A nanobody against carboxymuconolactone decarboxylase

The starting design is a nanobody set against a mostly helical surface of carboxymuconolactone decarboxylase from Pseudomonadota. All structures and effects here come from computational prediction, and real binding may differ.

Target: MTDNDVLFPHTEAHKAKGDWNPIWDKLAELDAEFLEAYLAFRSVPHREGPLPQKYKELIMIAINAATTHLYAPGVRRHMQNALKAGATQDEIFETIQLTTVMGIHACNLAVPILIEEVEAMNKANNDS

Starting nanobody: EVQLVESGGGLVQAGGSLRLSCVASGITIEFALMAWYRQPPGNERDWVATIDIGDTNYADSVKGRFTVSRDNAKNTLYLQMNSLEPEDTATYYCWDYAYNIWGQGTLVTVSS

Backbone model:
């Protein structure tokens, strides 16, 4: 293919589309090969496979909107792609709704700790 | 197996037109991010045009003269090249983003 050149075509595709975080200018300066490898890695799940493109985009909306990321540019990009792939407004809104349902995990984590600390405080007060 | 095969290159006089084809097999190109690159003699491979779902982008040097498109029924990517200049002389390659796979290339020579 290219005997003479090192190409970074995944990086170049993102620049060409304007799908680019300005911080990646510095990342590419520090290690262009790392950025290219990361983008190539991310491209693999978008190959033709058992999930139609519409569903891949809906899943990526959910991932980007989830509390661990809260990344609006990713949400916007994948919504654009989802709509182009035939997703409806209602399907996208339901996807957004699904991202909110894990909030109970705050209770699952903290309520047992609350009970333990209250019991410990009550015991310390009674023993004193 | 995923394969990309370019065709349509040849010798053309300055000001002329050519249409390059890239036939894909093993993938459906309808939603694929794909690009055309070119390698002028003795030079590095340069980006020419990119097509994504609902979007196209072009290098400044070809903007307005080249058009990338696809025919989903034929599973083929096209590069329509108009108003060709001697500086457009190169081997042209198509590339698929998701599979990171290149075609074999097709030579375009633009004579003055």
């Amino acid at each position: 293919m290219t005997d003479n050149d090192v190409l970074f075509p995944h990086t170049e595709a993102h620049k060409a589309k304007g799908d680019w975080n300005p911080i990646w200018d510095k990342l590419a300066e520090l290690d262009a090969e790392f950025l290219e490898a990361y983008l190539a890695f991310r491209s693999v799940p978008h190959r033709e496979g058992p999930l139609p493109q519409k569903y891949k985009e809906l899943i990526m909306i959910a991932i980007n909107a989830a509390t661990t990321h809260l990344y609006a540019p990713g949400v916007r990009r994948h919504m654009q792609n989802a709509l182009k792939a035939g997703a409806t407004q209602d399907e996208i809104f339901e996807t957004i709704q699904l991202t909110t349902v894990m909030g109970i995990h705050a209770c699952n984590l903290a309520v047992p700790i609350l009970i333990e600390e209250v019991e410990a405080m009550n015991k310390a007060n009674n023993d004193s | 197996e995923v394969q990309l095969v370019e065709s349509g290159g040849g010798l053309v006089q300055a000001g002329g037109s050519l249409r390059l084809s890239c036939v894909a097999s093993g993938i459906t190109i309808e939603f694929a991010l794909m690009a055309w690159y070119r390698q002028p003699p003795g030079n590095e491979r340069d980006w020419v045009a990119t097509i994504d779902i609902g979007d196209t982008n072009y290098a400044d040097s070809v903007k307005g003269r080249f058009t990338v498109s696809r025919d989903n029924a034929k599973n083929t990517l096209y590069l329509q090249m108009n108003s060709l200049e001697p500086e457009d002389t190169a081997t042209y390659y198509c590339w698929d983003y998701a599979y990171n796979i290149w075609g074999q290339g097709t030579l375009v020579t633009v004579s003055s």

Numbering is sequential along each chain, without an antibody scheme. The binder's CDR3 and neighboring framework cover the target helix bearing Pro9, His10, Ala13 and His14, and CDR3 extends to target Ser43 and Arg47. CDR2 meets target Lys17 and Lys84, while CDR1 reaches target Glu48, Gln53 and Ala85. Each step mutates the parent sequence, the best binder so far.

1. Leu33Gly and Asp52Glu alter a leucine resting on target Ala13 and an aspartate salt-bridged to target Lys17. The pair is predicted to destabilize the complex and is dropped. No reliable pose emerges, so lost packing and a longer acid remain only possible causes.

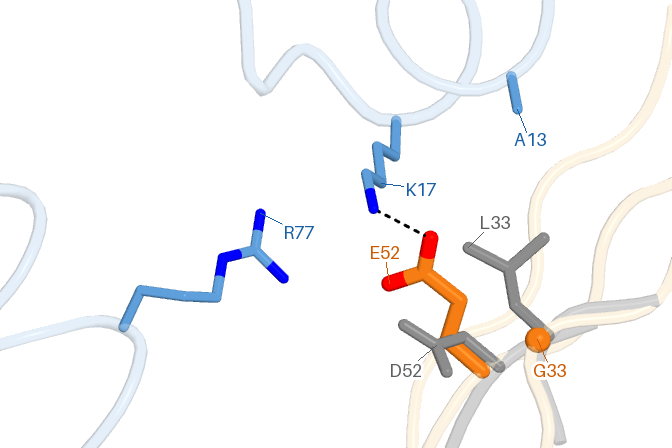
Leu33Gly and Asp52Glu near target Ala13, Lys17 and Arg77, with old side chains gray, new ones orange and target residues blue. Dashes in these pictures mark polar contacts in a single prediction; the discussion ignores those that don't recur across predictions.

2. Leu33Trp enlarges the same CDR1 leucine over target Ala13. It is predicted to be neutral, and leucine stays. The indole also reaches target His14 and Lys17, but framework contacts with target Asp5 and Glu12 diminish, perhaps offsetting any gain.

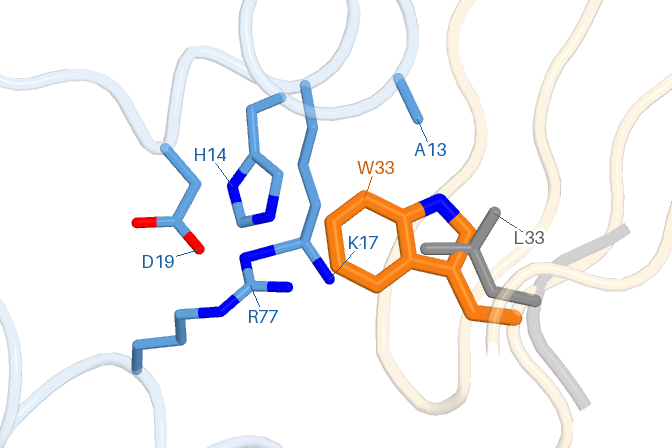
Leu33Trp near target Ala13, His14 and Lys17.

3. Tyr97Gly and Tyr99Lys replace two CDR3 rings. Tyr97 lies against target His10, Ala13, His14 and Ser43, hydrogen bonding to His14, and Tyr99 leans on target Arg47. Predicted binding is essentially unchanged, and the parent sequence stands. Gly97 keeps only a backbone bond to His10, and Lys99 puts like charge beside Arg47. The rings may contribute little, or new bonds from binder Tyr37 and Thr50 to the target backbone may compensate.

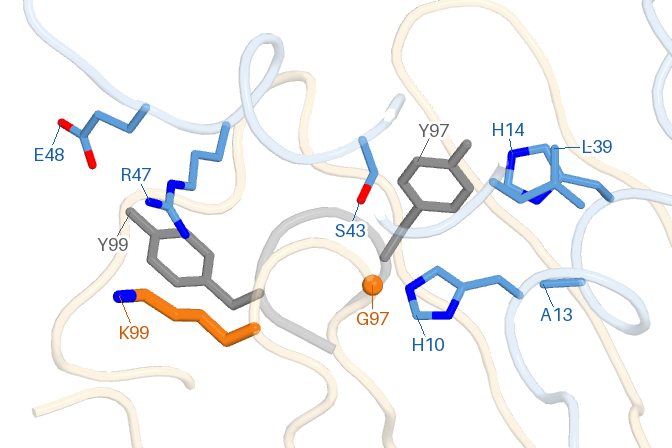
Tyr97Gly and Tyr99Lys near target His10, His14, Ser43 and Arg47.

4. Thr50Ile and Gly54Ala change CDR2 residues that only graze target Ala16 and Lys84, respectively. The predicted effect is positive, and both enter the parent sequence. Ile50 packs against target Ala13 and Lys17, while Ala54 brushes target Gln80, Asn81 and Lys84. Added nonpolar contact or a stiffer loop could be responsible, but the mutations cannot be credited separately.

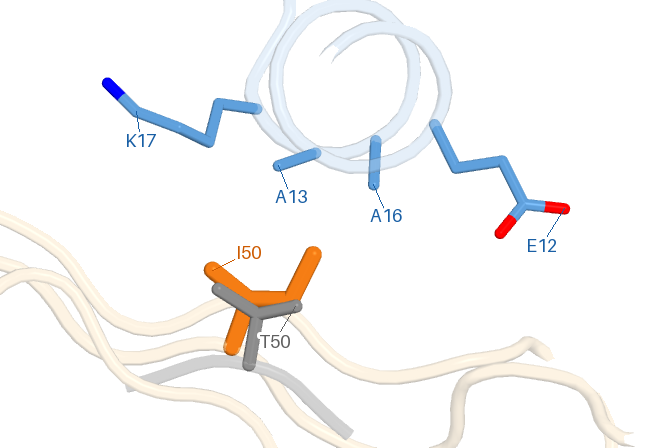
Thr50Ile near target Ala13, Ala16 and Lys17.

5. Tyr97Glu puts an acid in place of the ring lying against target His10, Ala13, His14 and Ser43. It is predicted to stabilize the complex and is carried forward. Glu97 gives up Ala13 but retains the other packing, the backbone bond to His10 and the hydrogen bond to His14. A carboxylate probably suits these histidines, which can donate hydrogen bonds and may carry some positive charge.

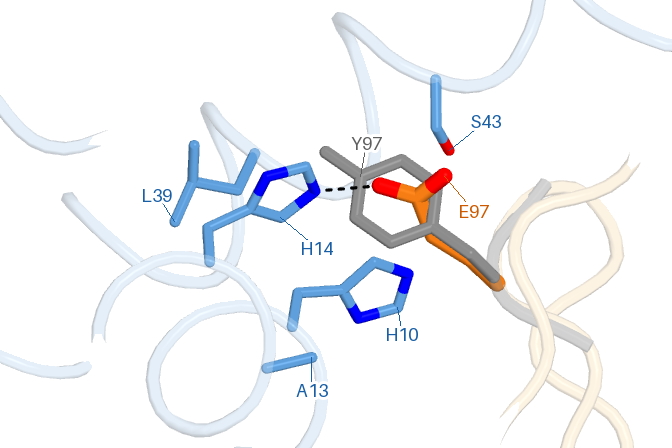
Tyr97Glu near target His10, His14 and Ser43.

6. Phe31Tyr and Ala98Ser each add a hydroxyl. Phe31 sits on target Gln53 and Ala85, and Ala98 rests on target Arg47, bonding to it through the backbone. Together they are predicted to be harmless, though without gain, and neither is kept. Those contacts persist and Ser98 reaches target Ser43, but neither hydroxyl finds a hydrogen bond across the interface.

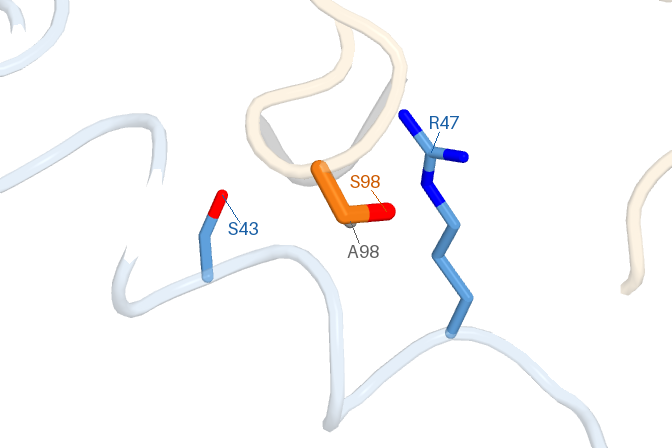
Ala98Ser near target Ser43 and Arg47.

7. Phe31Tyr now comes alone, at the ring covering target Gln53 and Ala85. The predicted effect is negligible, so phenylalanine remains. Tyrosine touches the same residues, suggesting that the hydroxyl is tolerated but unused.

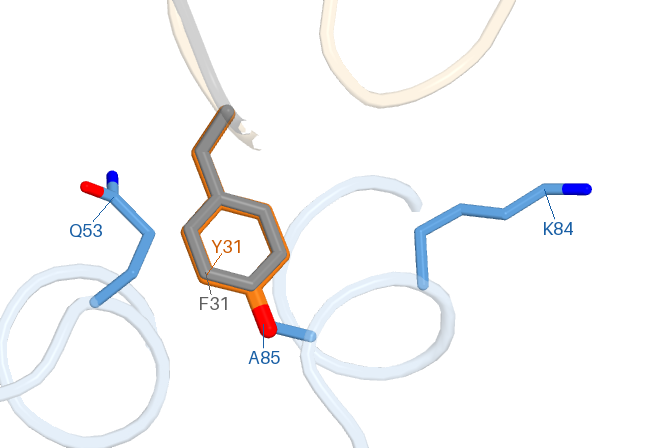
Phe31Tyr near target Gln53, Lys84 and Ala85.

8. Ile50Thr restores the original residue over target Ala13, and Ile53Val shortens a side chain touching target Asn81, Lys84 and Ala85. Predicted binding is improved, and this becomes the parent sequence. Thr50 hydrogen bonds to the Ala13 backbone, Val53 keeps Asn81 and Lys84, and binder Tyr37 and Trp47 gain packing on target Glu12. Smaller side chains may let the binder settle against the helix, though neither mutation is isolated. Evidently this arrangement does not need the isoleucine from step 4.

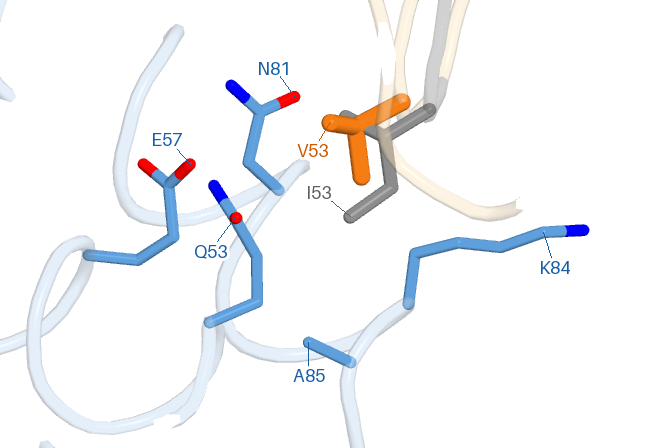
Ile53Val near target Asn81, Lys84 and Ala85.

9. Glu97Asp shortens the acid that bonds to target His14 and touches His10 and Ser43, while Asn100Leu replaces an amide on target His10. The pair is predicted to be strongly deleterious and is discarded. With no dependable pose, one can only suspect that shorter reach or lost polarity disturbs the fit around the histidines.

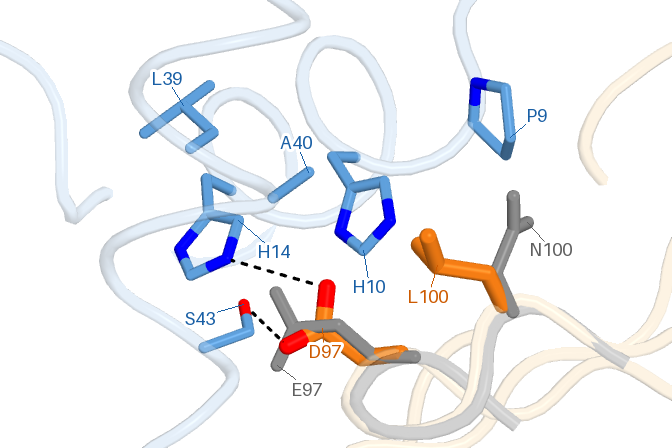
Glu97Asp and Asn100Leu near target His10, His14 and Ser43.

10. Glu97Gln swaps the carboxylate bonded to target His14 for an amide of similar size. Predicted binding is sharply reduced, and glutamate stays. The complex has no trustworthy pose. Because length is preserved, charge or hydrogen bond acceptance probably matters in this parent sequence, even though the starting design manages with tyrosine.

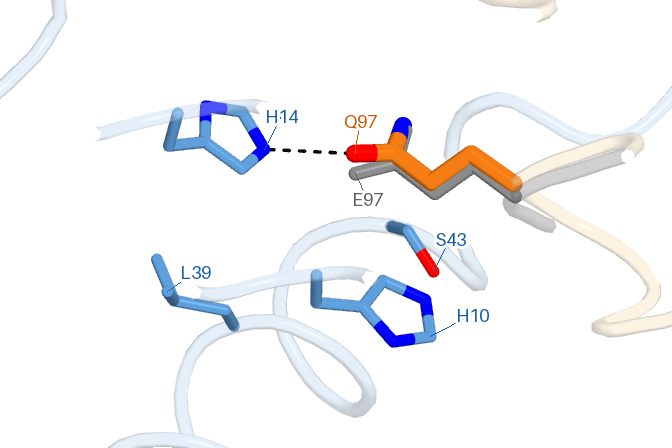
Glu97Gln near target His10, His14 and Ser43.

11. Thr28Tyr replaces a hydrogen bond partner of target Glu48, and Trp95Tyr shrinks the ring spanning target Pro9, His10 and Ala13. The predicted effect is strongly negative, so both are rejected. The binder cannot be placed with confidence, and either the altered polar contact or the smaller ring could be at fault.

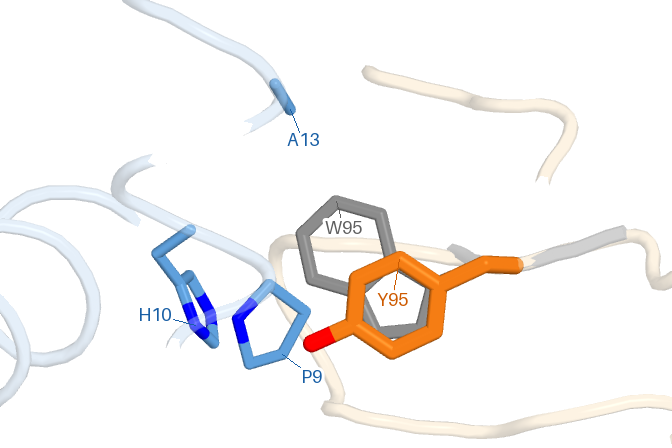
Trp95Tyr near target Pro9, His10 and Ala13, with the variant overlaid on the parent's pose.

12. Asn57Ser shortens a residue that touches target Ala16 and Lys17 and bonds to the Ala16 backbone. Glu97Leu removes the acid at target His14. The combination is predicted to be very harmful and is not kept. Its pose is uncertain, but leucine cannot hydrogen bond through its side chain, and step 10 suggests that losing the acid could suffice.

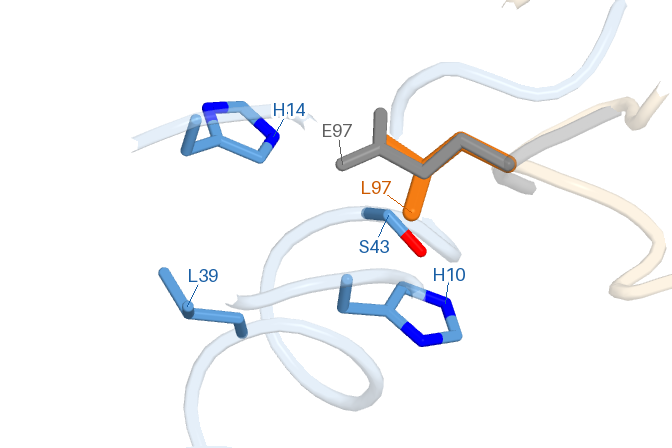
Glu97Leu near target His10, His14 and Ser43, with the variant overlaid on the parent's pose.

13. Phe31Leu removes the ring on target Gln53 and Ala85, and Asp52Tyr replaces an acid that now bridges target Lys17 and Arg77. These are predicted to destabilize the complex greatly, and the parent sequence stands. Leu31 keeps the same neighbors. Tyr52 packs on target Lys17, Asn81 and Lys84 but forfeits the salt bridges, and binder Thr50 loses its bond to target Ala13. Packing seems a poor substitute for charge here, although Leu31 may share the blame.

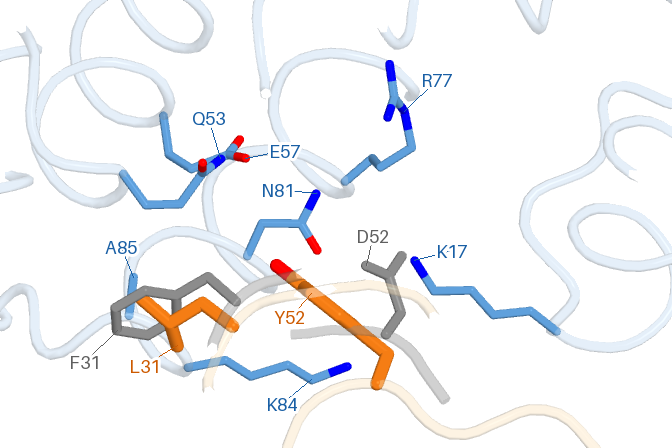
Asp52Tyr and Phe31Leu near target Lys17, Arg77, Gln53 and Ala85.

14. Leu33Asn changes a residue now only skimming target Ala13 and His14, while Asp52Gly deletes the acid between target Lys17 and Arg77. Predicted binding is reduced, and neither is retained. Asn33 just reaches Lys17, and Gly52 makes no lasting contact. Since Leu33 touches so little, the missing salt bridges are the likelier cause.

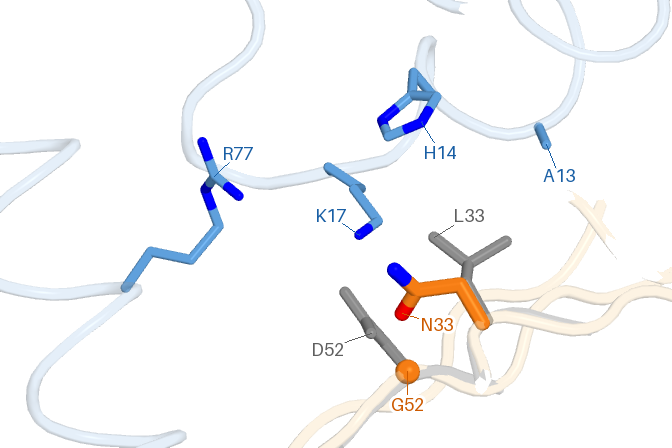
Leu33Asn and Asp52Gly near target Ala13, His14, Lys17 and Arg77.

15. Phe31Leu, on target Gln53 and Ala85, is paired with Glu97Asp, at target His10, His14 and Ser43. The pair is predicted to be deleterious and is set aside. Leu31 again keeps its partners. Asp97 hydrogen bonds to His14 and Ser43 but no longer packs on His10 or Ser43, and binder Asp55 loses a salt bridge to target Lys17. The shorter acid may shift the binder, though a cost from Leu31 cannot be excluded.

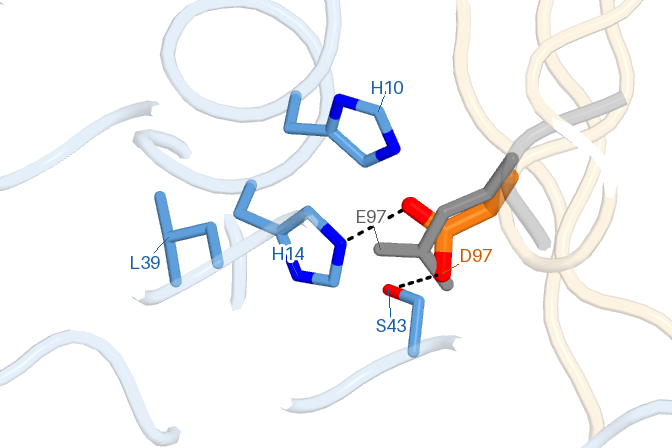
Glu97Asp near target His10, His14 and Ser43.

16. Asn57Tyr replaces the amide bonded to the backbone of target Ala16, and Glu97Gly strips away the side chain bonded to target His14. The predicted effect is strongly negative, and both are dropped. Tyr57 still touches target Ala16 and Lys17 but lacks the hydrogen bond, while Gly97 holds only its backbone bond to target His10. Glycine is tolerated in step 3, but there it replaces tyrosine; here it probably sacrifices the advantage of glutamate, alongside any cost at position 57.

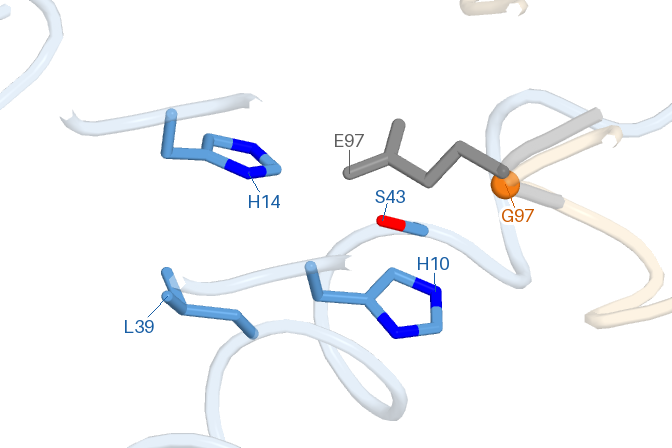
Glu97Gly near target His10, His14 and Ser43.

17. Trp95Leu exchanges the indole over target Pro9, His10 and Ala13 for a smaller aliphatic group. It is predicted to be very harmful, so tryptophan stays. No convincing pose remains. This single mutation suggests that the broad ring is needed to cover the helix or support CDR3, consistent with step 11.

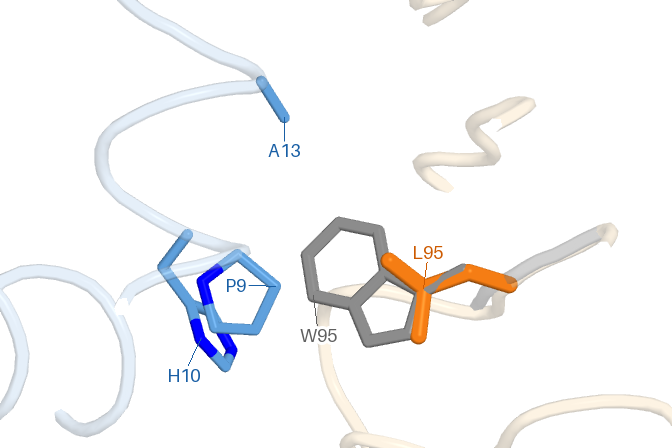
Trp95Leu near target Pro9, His10 and Ala13, with the variant overlaid on the parent's pose.

18. Glu97Leu removes the acid at target His14, and Tyr99Trp enlarges the ring on target Arg47. Predicted binding is greatly reduced, and neither is adopted. There are no reliable contacts to interpret. The result fits the other replacements of Glu97 and says little about tryptophan at position 99.

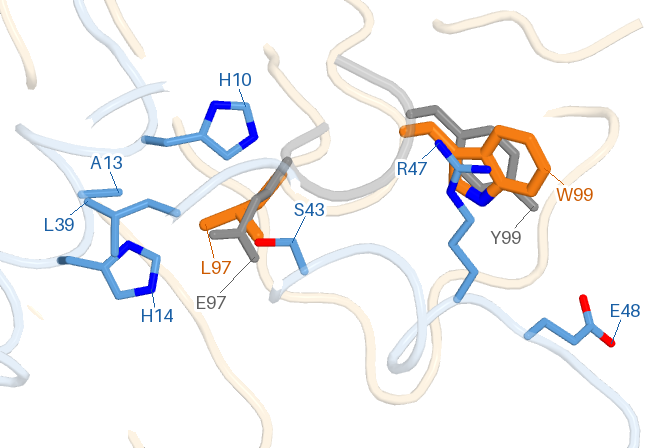
Glu97Leu and Tyr99Trp near target His10, His14, Ser43 and Arg47.

The best design is the one from step 8, carrying Ile53Val, Gly54Ala and Tyr97Glu relative to the start. Its predicted binding is greatly improved, and its interface is modelled with confidence.

Final nanobody: EVQLVESGGGLVQAGGSLRLSCVASGITIEFALMAWYRQPPGNERDWVATIDVADTNYADSVKGRFTVSRDNAKNTLYLQMNSLEPEDTATYYCWDEAYNIWGQGTLVTVSS

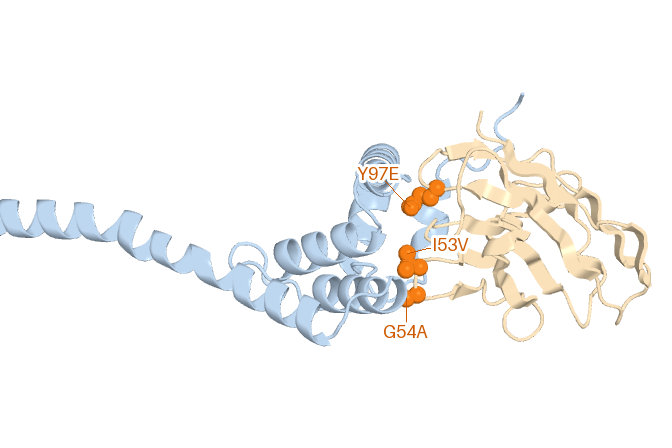
The final complex, with the target pale blue, the binder pale orange and side chains that differ from the start as orange spheres.

For this target, the predictions most clearly favor tryptophan at binder position 95, over target Pro9, His10 and Ala13, and glutamate at 97, beside target His10 and His14. On evidence from paired mutations, they also favor Asp52 between target Lys17 and Arg77, and compact Thr50, Val53 and Ala54 in CDR2. Binder Tyr37 and Trp47 cover the same helix as Trp95, and Asn57 bonds to the backbone of target Ala16, but their individual contributions are untested. Position 31 accepts phenylalanine or tyrosine. Extra bulk at 33 and hydroxyls at 31 and 98 bring no predicted gain. The predictions argue against shrinking Trp95, neutralizing or shortening Glu97, and trading the charge at 52 for packing.